# A minibinder for the glycine cleavage system H protein

The surface this binder covers, on the glycine cleavage system H protein of Coxiella burnetii, is made of several strands and a loop, with acidic side chains lying among hydrophobic ones. The binder is a helical miniprotein of 64 residues.

Target sequence: MAEFPAELYYSKNHEWMRKESDETFTVGITDHAQEQLGDLVFVELPETNIHVDAGDEVAVVESVKTAADVYSPLSGKVIEINNALENEPATVNRDPYGDGWLYRITIDDEKELNDLLDADGYQTLIEAES

Starting binder sequence: SERFERAFEKYAARLRILLRLQGAEAQREEFIRQYIEEARRIGDPKKAHRRAYDELVRYAEENQ

Computed backbone of the complex, before any changes:
């Protein structure tokens, strides 16, 4: 059974976002996305303190069979990256919603959240794509 | 520059790992030579790596 944590926002590009108690957002790829990619061998994360616009390519994930860009779902500033992924990229596969997070941002405008999917919307998207 | 050379070496090392994981060791010299030429020509080792990666995946699919 695929997991769609109810507290998250989802993008059509298979990213998830979690709003943290300090108003920052943690970003990763969904369980569906990691399953389709296979075991990752490299993760390329952004530099901190850069500004990104919604839809910008921010990171890259590579398995032996598939490379994919990871986009920012929201406009904002990258404030932290998950340095553990340099040495253990498969953490994304094992725990995509937890230890497998990619980066964290502050956001420019909370109104952009209205363009994202909730868990039900994302599940509908995945079912339509299959 | 030093930034270019560090990126150049990083992506070359990644390509060597990918070649081993894909079982394409016999093709290593050709893939690495093409990566080197492309990275230097366009001045962008990351983009050259992505191109070499795509070629390697295609090669592996065709030779399975």
């Amino acid at each position: 059974m695929a997991e769609f944590p109810a507290e998250l926002y989802y993008s059509k590009n298979h990213e998830w976002m979690r709003k943290e108690s300090d108003e920052t957002f943690t970003v990763g790829i969904t369980d569906h996305a990691q399953e389709q990619l296979g075991d990752l061998v490299f993760v390329e994360l952004p530099e901190t303190n850069i500004h990104v616009d919604a839809g910008d390519e921010v990171a890259v994930v590579e398995s032996v069979k598939t490379a994919a860009d990871v986009y920012s779902p929201l406009s904002g500033k990258v404030i932290e990256i998950n340095n553990a992924l340099e040495n253990e990229p498969a953490t994304v596969n094992r725990d995509p919603y937890g230890d497998g997070w990619l980066y964290r941002i502050t956001i420019d405008d909370e109104k952009e959240l209205n363009d994202l999917l909730d868990a039900d919307g994302y599940q509908t998207l995945i079912e339509a794509e299959s | 520059s030093e930034r270019f050379e560090r990126a150049f070496e990083k992506y070359a090392a990644r390509l060597r790992i990918l070649l081993r994981l894909q079982g394409a060791e016999a093709q290593r010299e050709e893939f690495i030579r093409q990566y080197i030429e492309e990275a230097r020509r366009i001045g962008d080792p990351k983009k050259a790596h992505r191109r070499a990666y795509d070629e390697l995946v295609r090669y592996a699919e065709e030779n399975q």

All structures and outcomes here are computed rather than measured, so real binding may differ. Each mutant is made from the running best, at first the starting design, and compared with it.

## The helices facing the target's strands and loop

What does Ala52Met, in the binder's third helix, do? It is predicted to be harmless, with no advantage, so the starting design stays. Neither alanine nor methionine makes steady contact with the target. Elsewhere, binder Tyr53 gains a contact with target Lys65, and binder Arg3 loses its salt bridge to target Glu47.

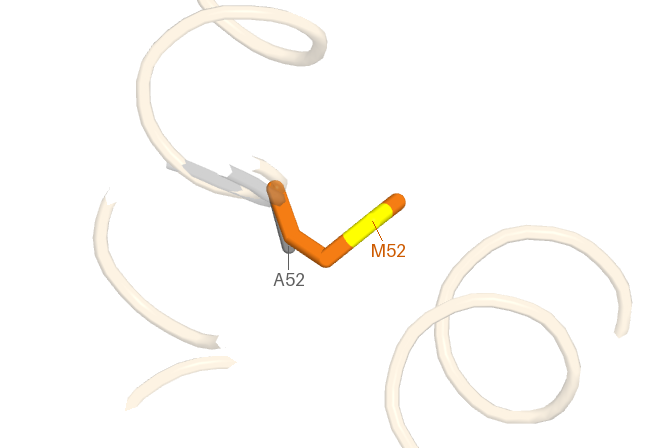
Ala52Met is shown with the old side chain in gray and the new in orange; target residues, blue in these close-ups, are too distant to appear here. Dashes in these pictures mark polar contacts in a single prediction; the discussion ignores those that don't recur across predictions.

How does Arg14Ile, in the first helix, fare? The replacement is computed to be strongly unfavorable. Binder Arg14 lies against target Phe42 and forms a salt bridge with target Glu44, a double role suited to a long side chain with a charged tip. Isoleucine is shorter and uncharged, and the mutant cannot be placed reliably on the target.

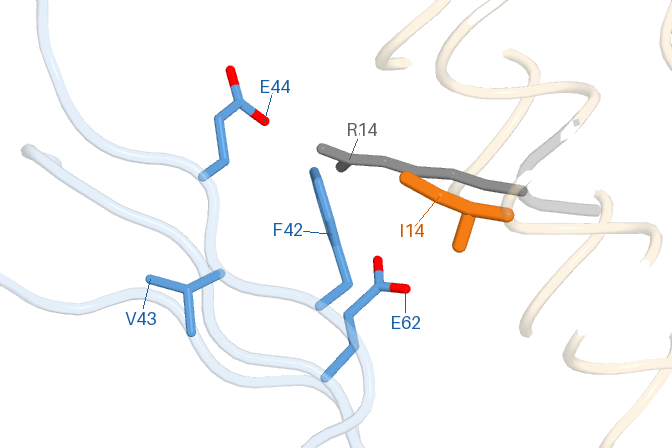
Arg14Ile is shown with target Phe42, Val43, Glu44 and Glu62.

What if Gln22His in the first helix, Gln27Glu in a loop and Tyr53Phe in the third helix come together? The set is computed to be neutral and is not carried forward. His22 keeps the glutamine's hydrogen bond to the backbone of target Val64, while position 27 has no steady partner before or after.

Binder Tyr53 rests against target Glu62, Thr66 and Ala67 and hydrogen-bonds to the backbone of Ser63, Thr66 and Ala67. Phenylalanine gives up those bonds but extends its packing to target Val64 and Lys65. Binder Lys46 also gains salt bridges to target Glu57 and Asp69, while the Arg3 bridge goes. Gains and losses may be cancelling.

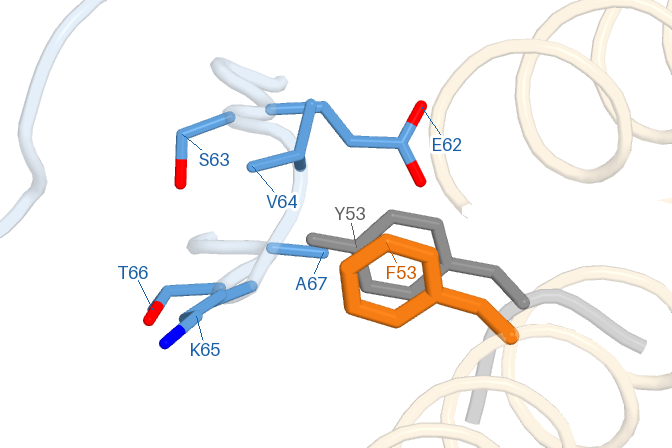
Tyr53Phe is shown with the target stretch from Glu62 to Ala67.

What comes of a larger ring there, with Tyr53Trp? This replacement is predicted to be harmful. The tyrosine's packing and hydrogen bonds give way to an uncertain binding arrangement, so no new contacts can be described. One reading is that tryptophan's broad, rigid double ring fits poorly beside the target's loop.

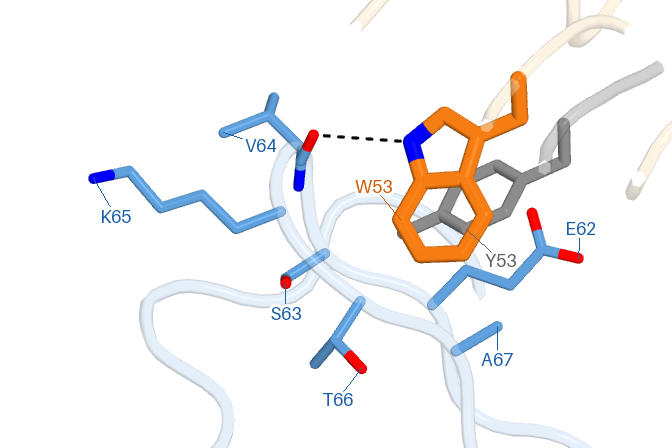
Tyr53Trp is shown with target Glu62, Ser63, Val64, Lys65, Thr66 and Ala67.

Does Leu21Ile, in the first helix, make a difference? It is predicted to be harmless but no help, and leucine stays. Both side chains touch target Val64, as similarly sized hydrocarbons might be expected to. Binder Tyr53 trades its contact with target Glu62 for one with Lys65. The Arg3 salt bridge again disappears at no evident cost, which suggests that it contributes little.

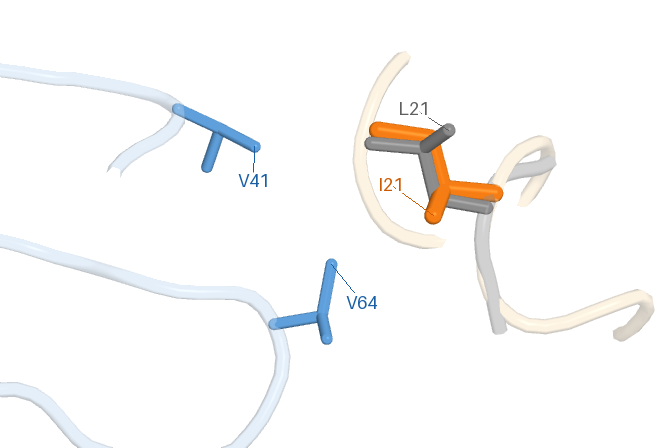
Leu21Ile is shown with target Val41 and Val64.

What about adding a charge to a binder loop with Ala26Glu? The computed effect is neutral, and the running best is unchanged. Neither residue engages the target steadily, so the charge probably just meets solvent. Binder Arg50 picks up a hydrogen bond to the backbone of target Ala67, without apparent benefit.

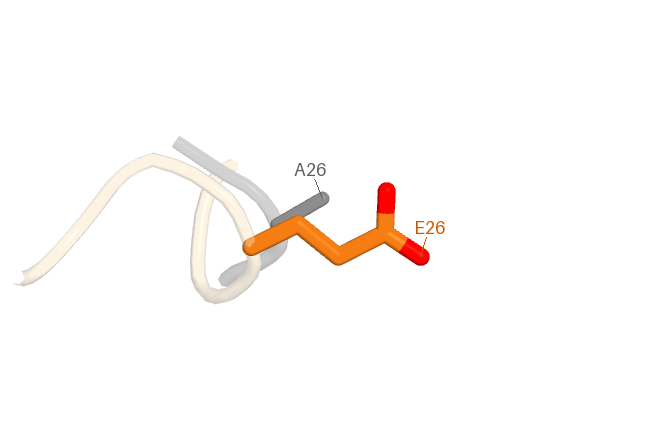
Ala26Glu is shown with no target residue near enough to draw.

How does an aromatic side chain do in the first helix, as Arg14Tyr? It is predicted to be very harmful. With arginine's contacts to target Phe42 and Glu44 removed, the binder has no dependable placement. Tyrosine could in principle lie against a phenylalanine and donate a hydrogen bond to a glutamate, so the missing positive charge is a likely cause.

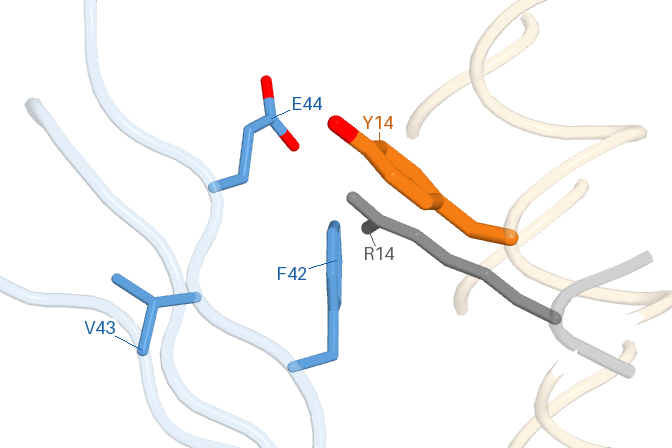
Arg14Tyr is shown with target Phe42, Val43 and Glu44.

What does Tyr53Phe do on its own? It is computed to be neutral, so the tyrosine remains. As before, the backbone hydrogen bonds vanish and the ring adds contacts with target Val64 and Lys65. Binder Leu18 also reaches Val64, and the Arg3 bridge is lost. The hydroxyl therefore appears dispensable, perhaps because broader packing makes up for it.

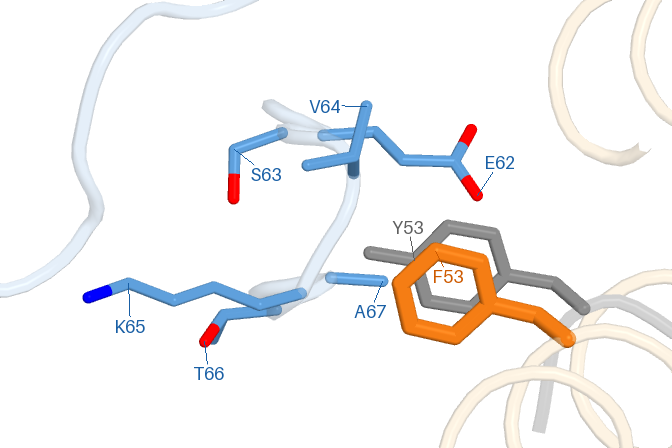
Tyr53Phe is shown beside target residues Glu62 through Ala67.

And if position 21 turns polar, with Leu21Asn? That is computed to be unfavorable. Leucine covers target Val64, whereas the asparagine mutant settles into no trustworthy arrangement. A short amide that prefers water or hydrogen-bonding partners is plausibly a poor match for a valine side chain.

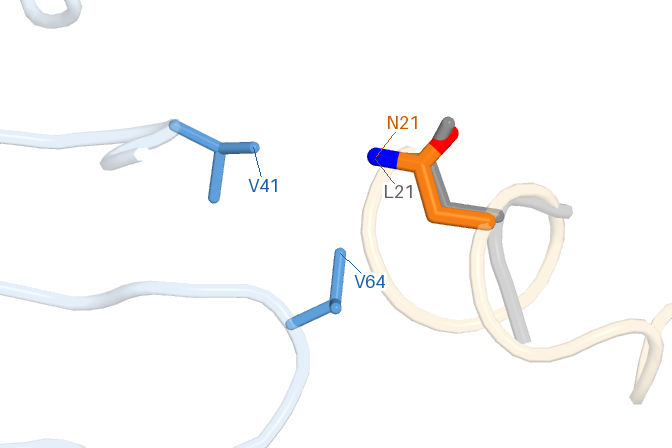
Leu21Asn is shown with target Val41 and Val64.

## The third helix and positions outside the contact surface

What happens when His49Tyr, Ala52Ile and Tyr53Arg are combined in the third helix? Together they are predicted to be helpful, and this mutant becomes the running best. Tyr49 keeps the histidine's hydrogen bond to target Glu62 and also leans against that residue. Ile52, like the alanine, has no steady target contact.

Arg53 forms a salt bridge with target Glu62, which tyrosine cannot do. It hydrogen-bonds to the backbone of Ser63 and Val64 and still touches Thr66 and Ala67. Binder Arg14 now pairs with Glu62 as well, while Arg3 lets go of target Glu47. Surrounding Glu62 with positive charges and hydrogen-bond donors is a reasonable explanation, but no single replacement can take the credit.

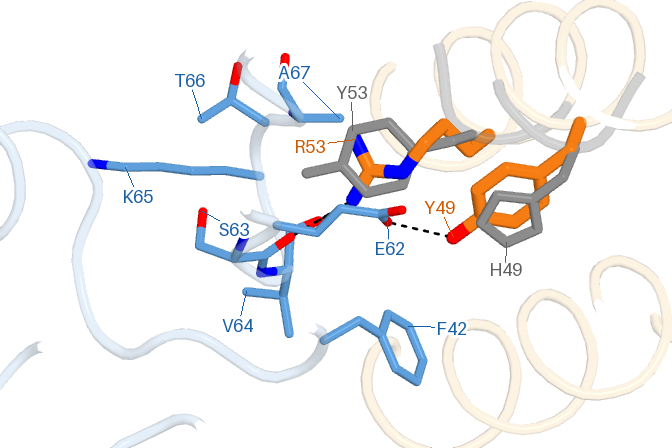
Tyr53Arg and His49Tyr are shown with target Phe42 and the stretch from Glu62 to Ala67.

What follows from Arg20Ser, Glu38Tyr and Lys47Arg, in the first, second and third helices respectively? The combination is computed to be unfavorable and is dropped. None of these positions holds a steady target contact before or after, yet the interface shifts. Binder Leu21 leaves target Val41 and Val64, both of which it touches in the running best. Binder Arg53 moves a backbone hydrogen bond from target Ser63 to Lys65 and adds packing against Glu62, and binder Lys46 pairs with target Asp69. The lost hydrophobic contact may matter, though it cannot be traced to any one replacement.

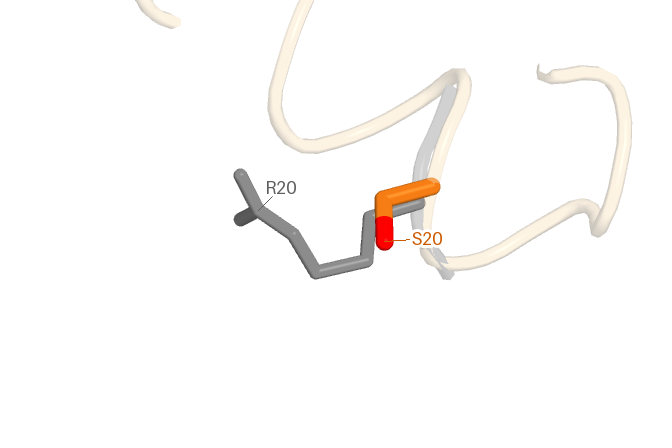
Arg20Ser is shown with no target residue within drawing range.

How do Ile17Thr in the first helix, Ala24Leu in a loop and Arg53Phe in the third helix fare together? They are predicted to be probably harmful, and the running best stands. Thr17 keeps the isoleucine's contact with target Phe42, and position 24 still has no steady partner. Phe53 lies against target Glu62, Lys65, Thr66 and Ala67 but lacks arginine's salt bridge and backbone hydrogen bonds. That loss may outweigh a new bond from binder Arg50 to the Ala67 backbone, although the other replacements could also contribute.

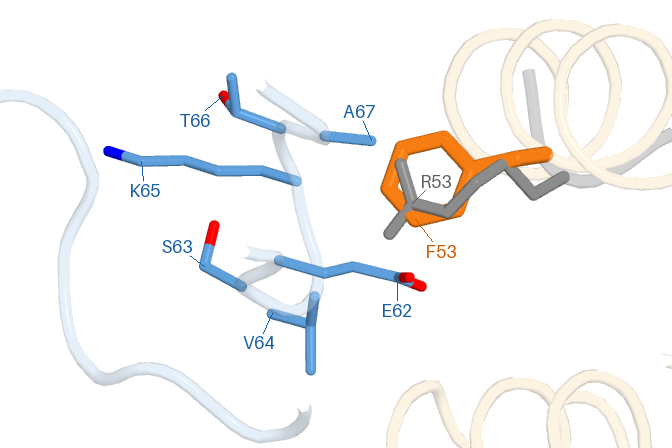
Arg53Phe is shown with the target segment from Glu62 to Ala67.

What does Arg50Trp do, a helical turn away? The computed result is strongly unfavorable. Binder Arg50 touches target Ala67 and forms a salt bridge with Asp69. Tryptophan keeps the Ala67 contact and reaches target Val60 and Glu62, but gives up the bridge. Nearby, binder Arg53 loses its own Ala67 contact and moves a backbone hydrogen bond from target Val64 to Thr66. Extra packing seems unable to repay a lost charge pair and a disturbed neighbor.

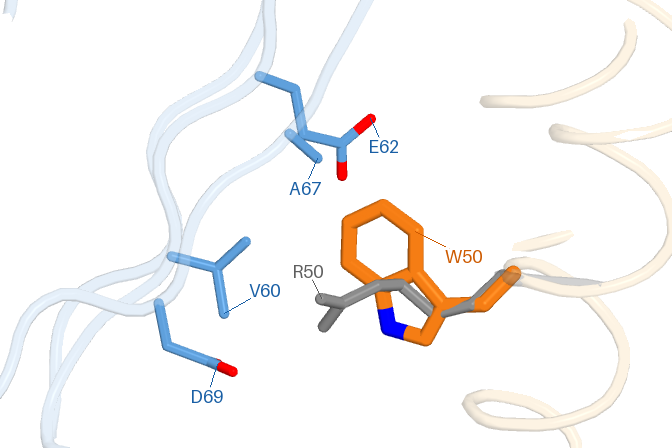
Arg50Trp is shown with target Val60, Glu62, Ala67 and Asp69.

What about lengthening an acidic side chain in the same helix, with Asp54Glu? This is computed to be favorable, and Glu54 joins the running best. Neither residue contacts the target steadily, so the contacts do not explain the gain. Glutamate generally suits helices better than aspartate does, and it might steady the segment carrying binder Arg50 and Arg53.

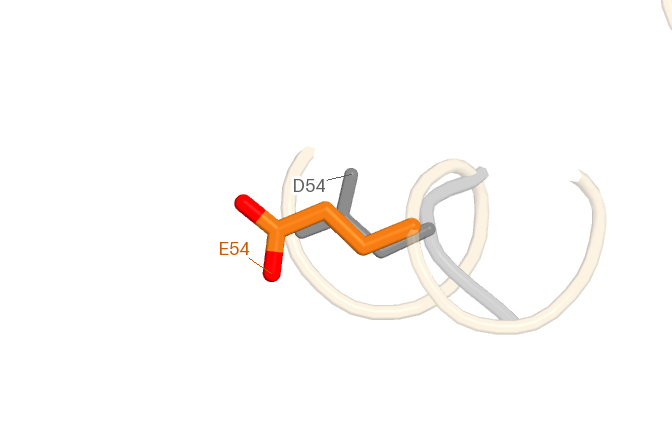
Asp54Glu is shown with no target residue close enough to appear.

## The first helix and the target's hydrophobic side chains

How does this running best respond to Arg14Phe? The replacement is predicted to be very harmful. Here binder Arg14 rests on target Phe42 and bridges to both Glu44 and Glu62, while the phenylalanine mutant has no well-defined position on the target. Isoleucine, tyrosine and phenylalanine all lack arginine's charge and flexible reach, which suggests that hydrophobic contact alone is insufficient at this position.

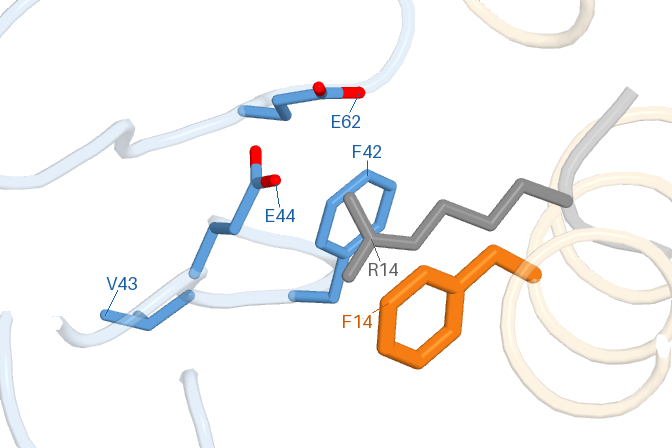
Arg14Phe is shown with target Phe42, Val43, Glu44 and Glu62.

What is the effect of Phe8Leu, earlier in the first helix? It is predicted to be helpful and is carried into the running best. Neither side chain has a steady target partner, and the only contact change is that binder Leu21 leaves target Val41. That offers no clear explanation. Leucine may sit better within the binder's own fold, but this is conjecture.

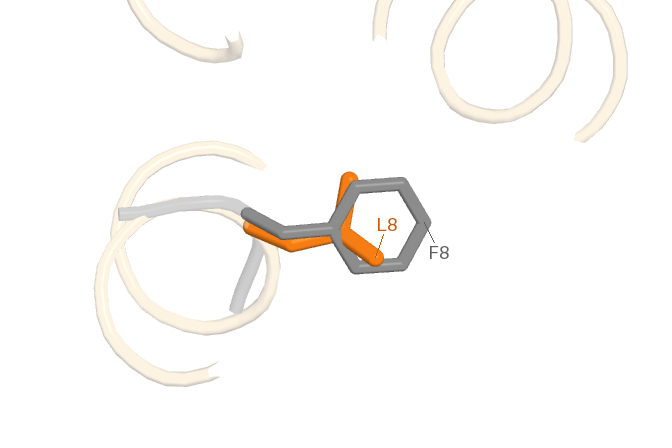
Phe8Leu is shown with no target residue near enough to include.

And what does Leu21Val do, toward the other end of that helix? It is computed to be unfavorable, so leucine is retained. Valine still touches target Val64. Elsewhere, binder Lys46 loses a salt bridge to target Glu44, and binder Arg50 gains a hydrogen bond to the backbone of target Ala67. Since the similarly branched isoleucine is tolerated in the starting design, valine's shorter reach is a likelier cause than its branching.

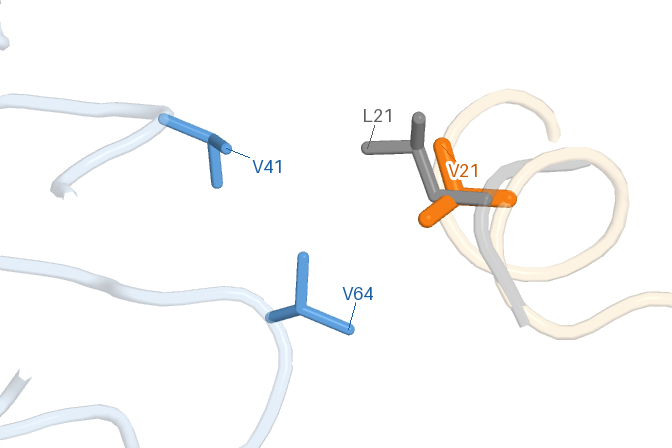
Leu21Val is shown with target Val41 and Val64.

## The interface as a whole

The best design overall carries Phe8Leu, His49Tyr, Ala52Ile, Tyr53Arg and Asp54Glu. It is computed to be far more favorable than the start, with moderate confidence in its predicted interface.

Final binder sequence: SERFERALEKYAARLRILLRLQGAEAQREEFIRQYIEEARRIGDPKKAYRRIREELVRYAEENQ

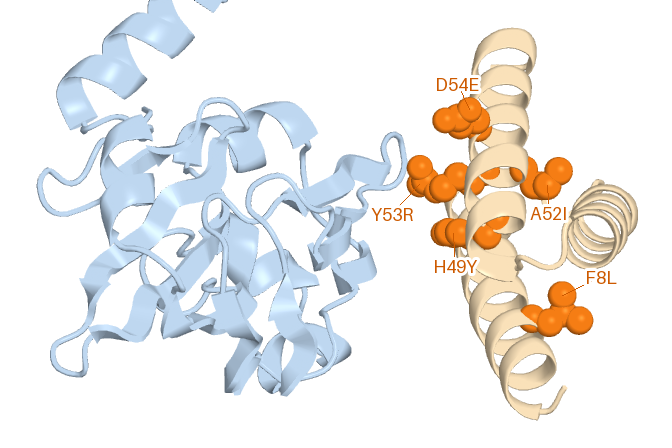
The whole final complex is shown with the target in pale blue, the binder in pale orange and the side chains that differ from the start as orange spheres.

So what does this target want from a binder? The predictions favor positive charges facing its acidic residues, with hydrophobic side chains alongside. In the first helix, that means arginine at position 14, spanning target Phe42, Glu44 and Glu62. Binder Lys10 and Tyr11 also engage Glu44, and binder Ile17 and Leu18 cover Phe42. Position 21 does best with a leucine-sized hydrophobic side chain against target Val64, which binder Gln22 also touches.

In the third helix, the predictions favor Arg50 opposite target Asp69, and Tyr49 with Arg53 around target Glu62, a pair whose benefit is seen only jointly and alongside Ile52. Binder Lys46 and Val57 complete this face, meeting target Glu44 and Lys65 respectively. Outside the contact surface, leucine at position 8 and glutamate at position 54 are preferred, possibly for the sake of the fold.

The predictions weigh against hydrophobic or aromatic substitutes for Arg14, tryptophan at position 50 or 53, and shorter or polar side chains at position 21.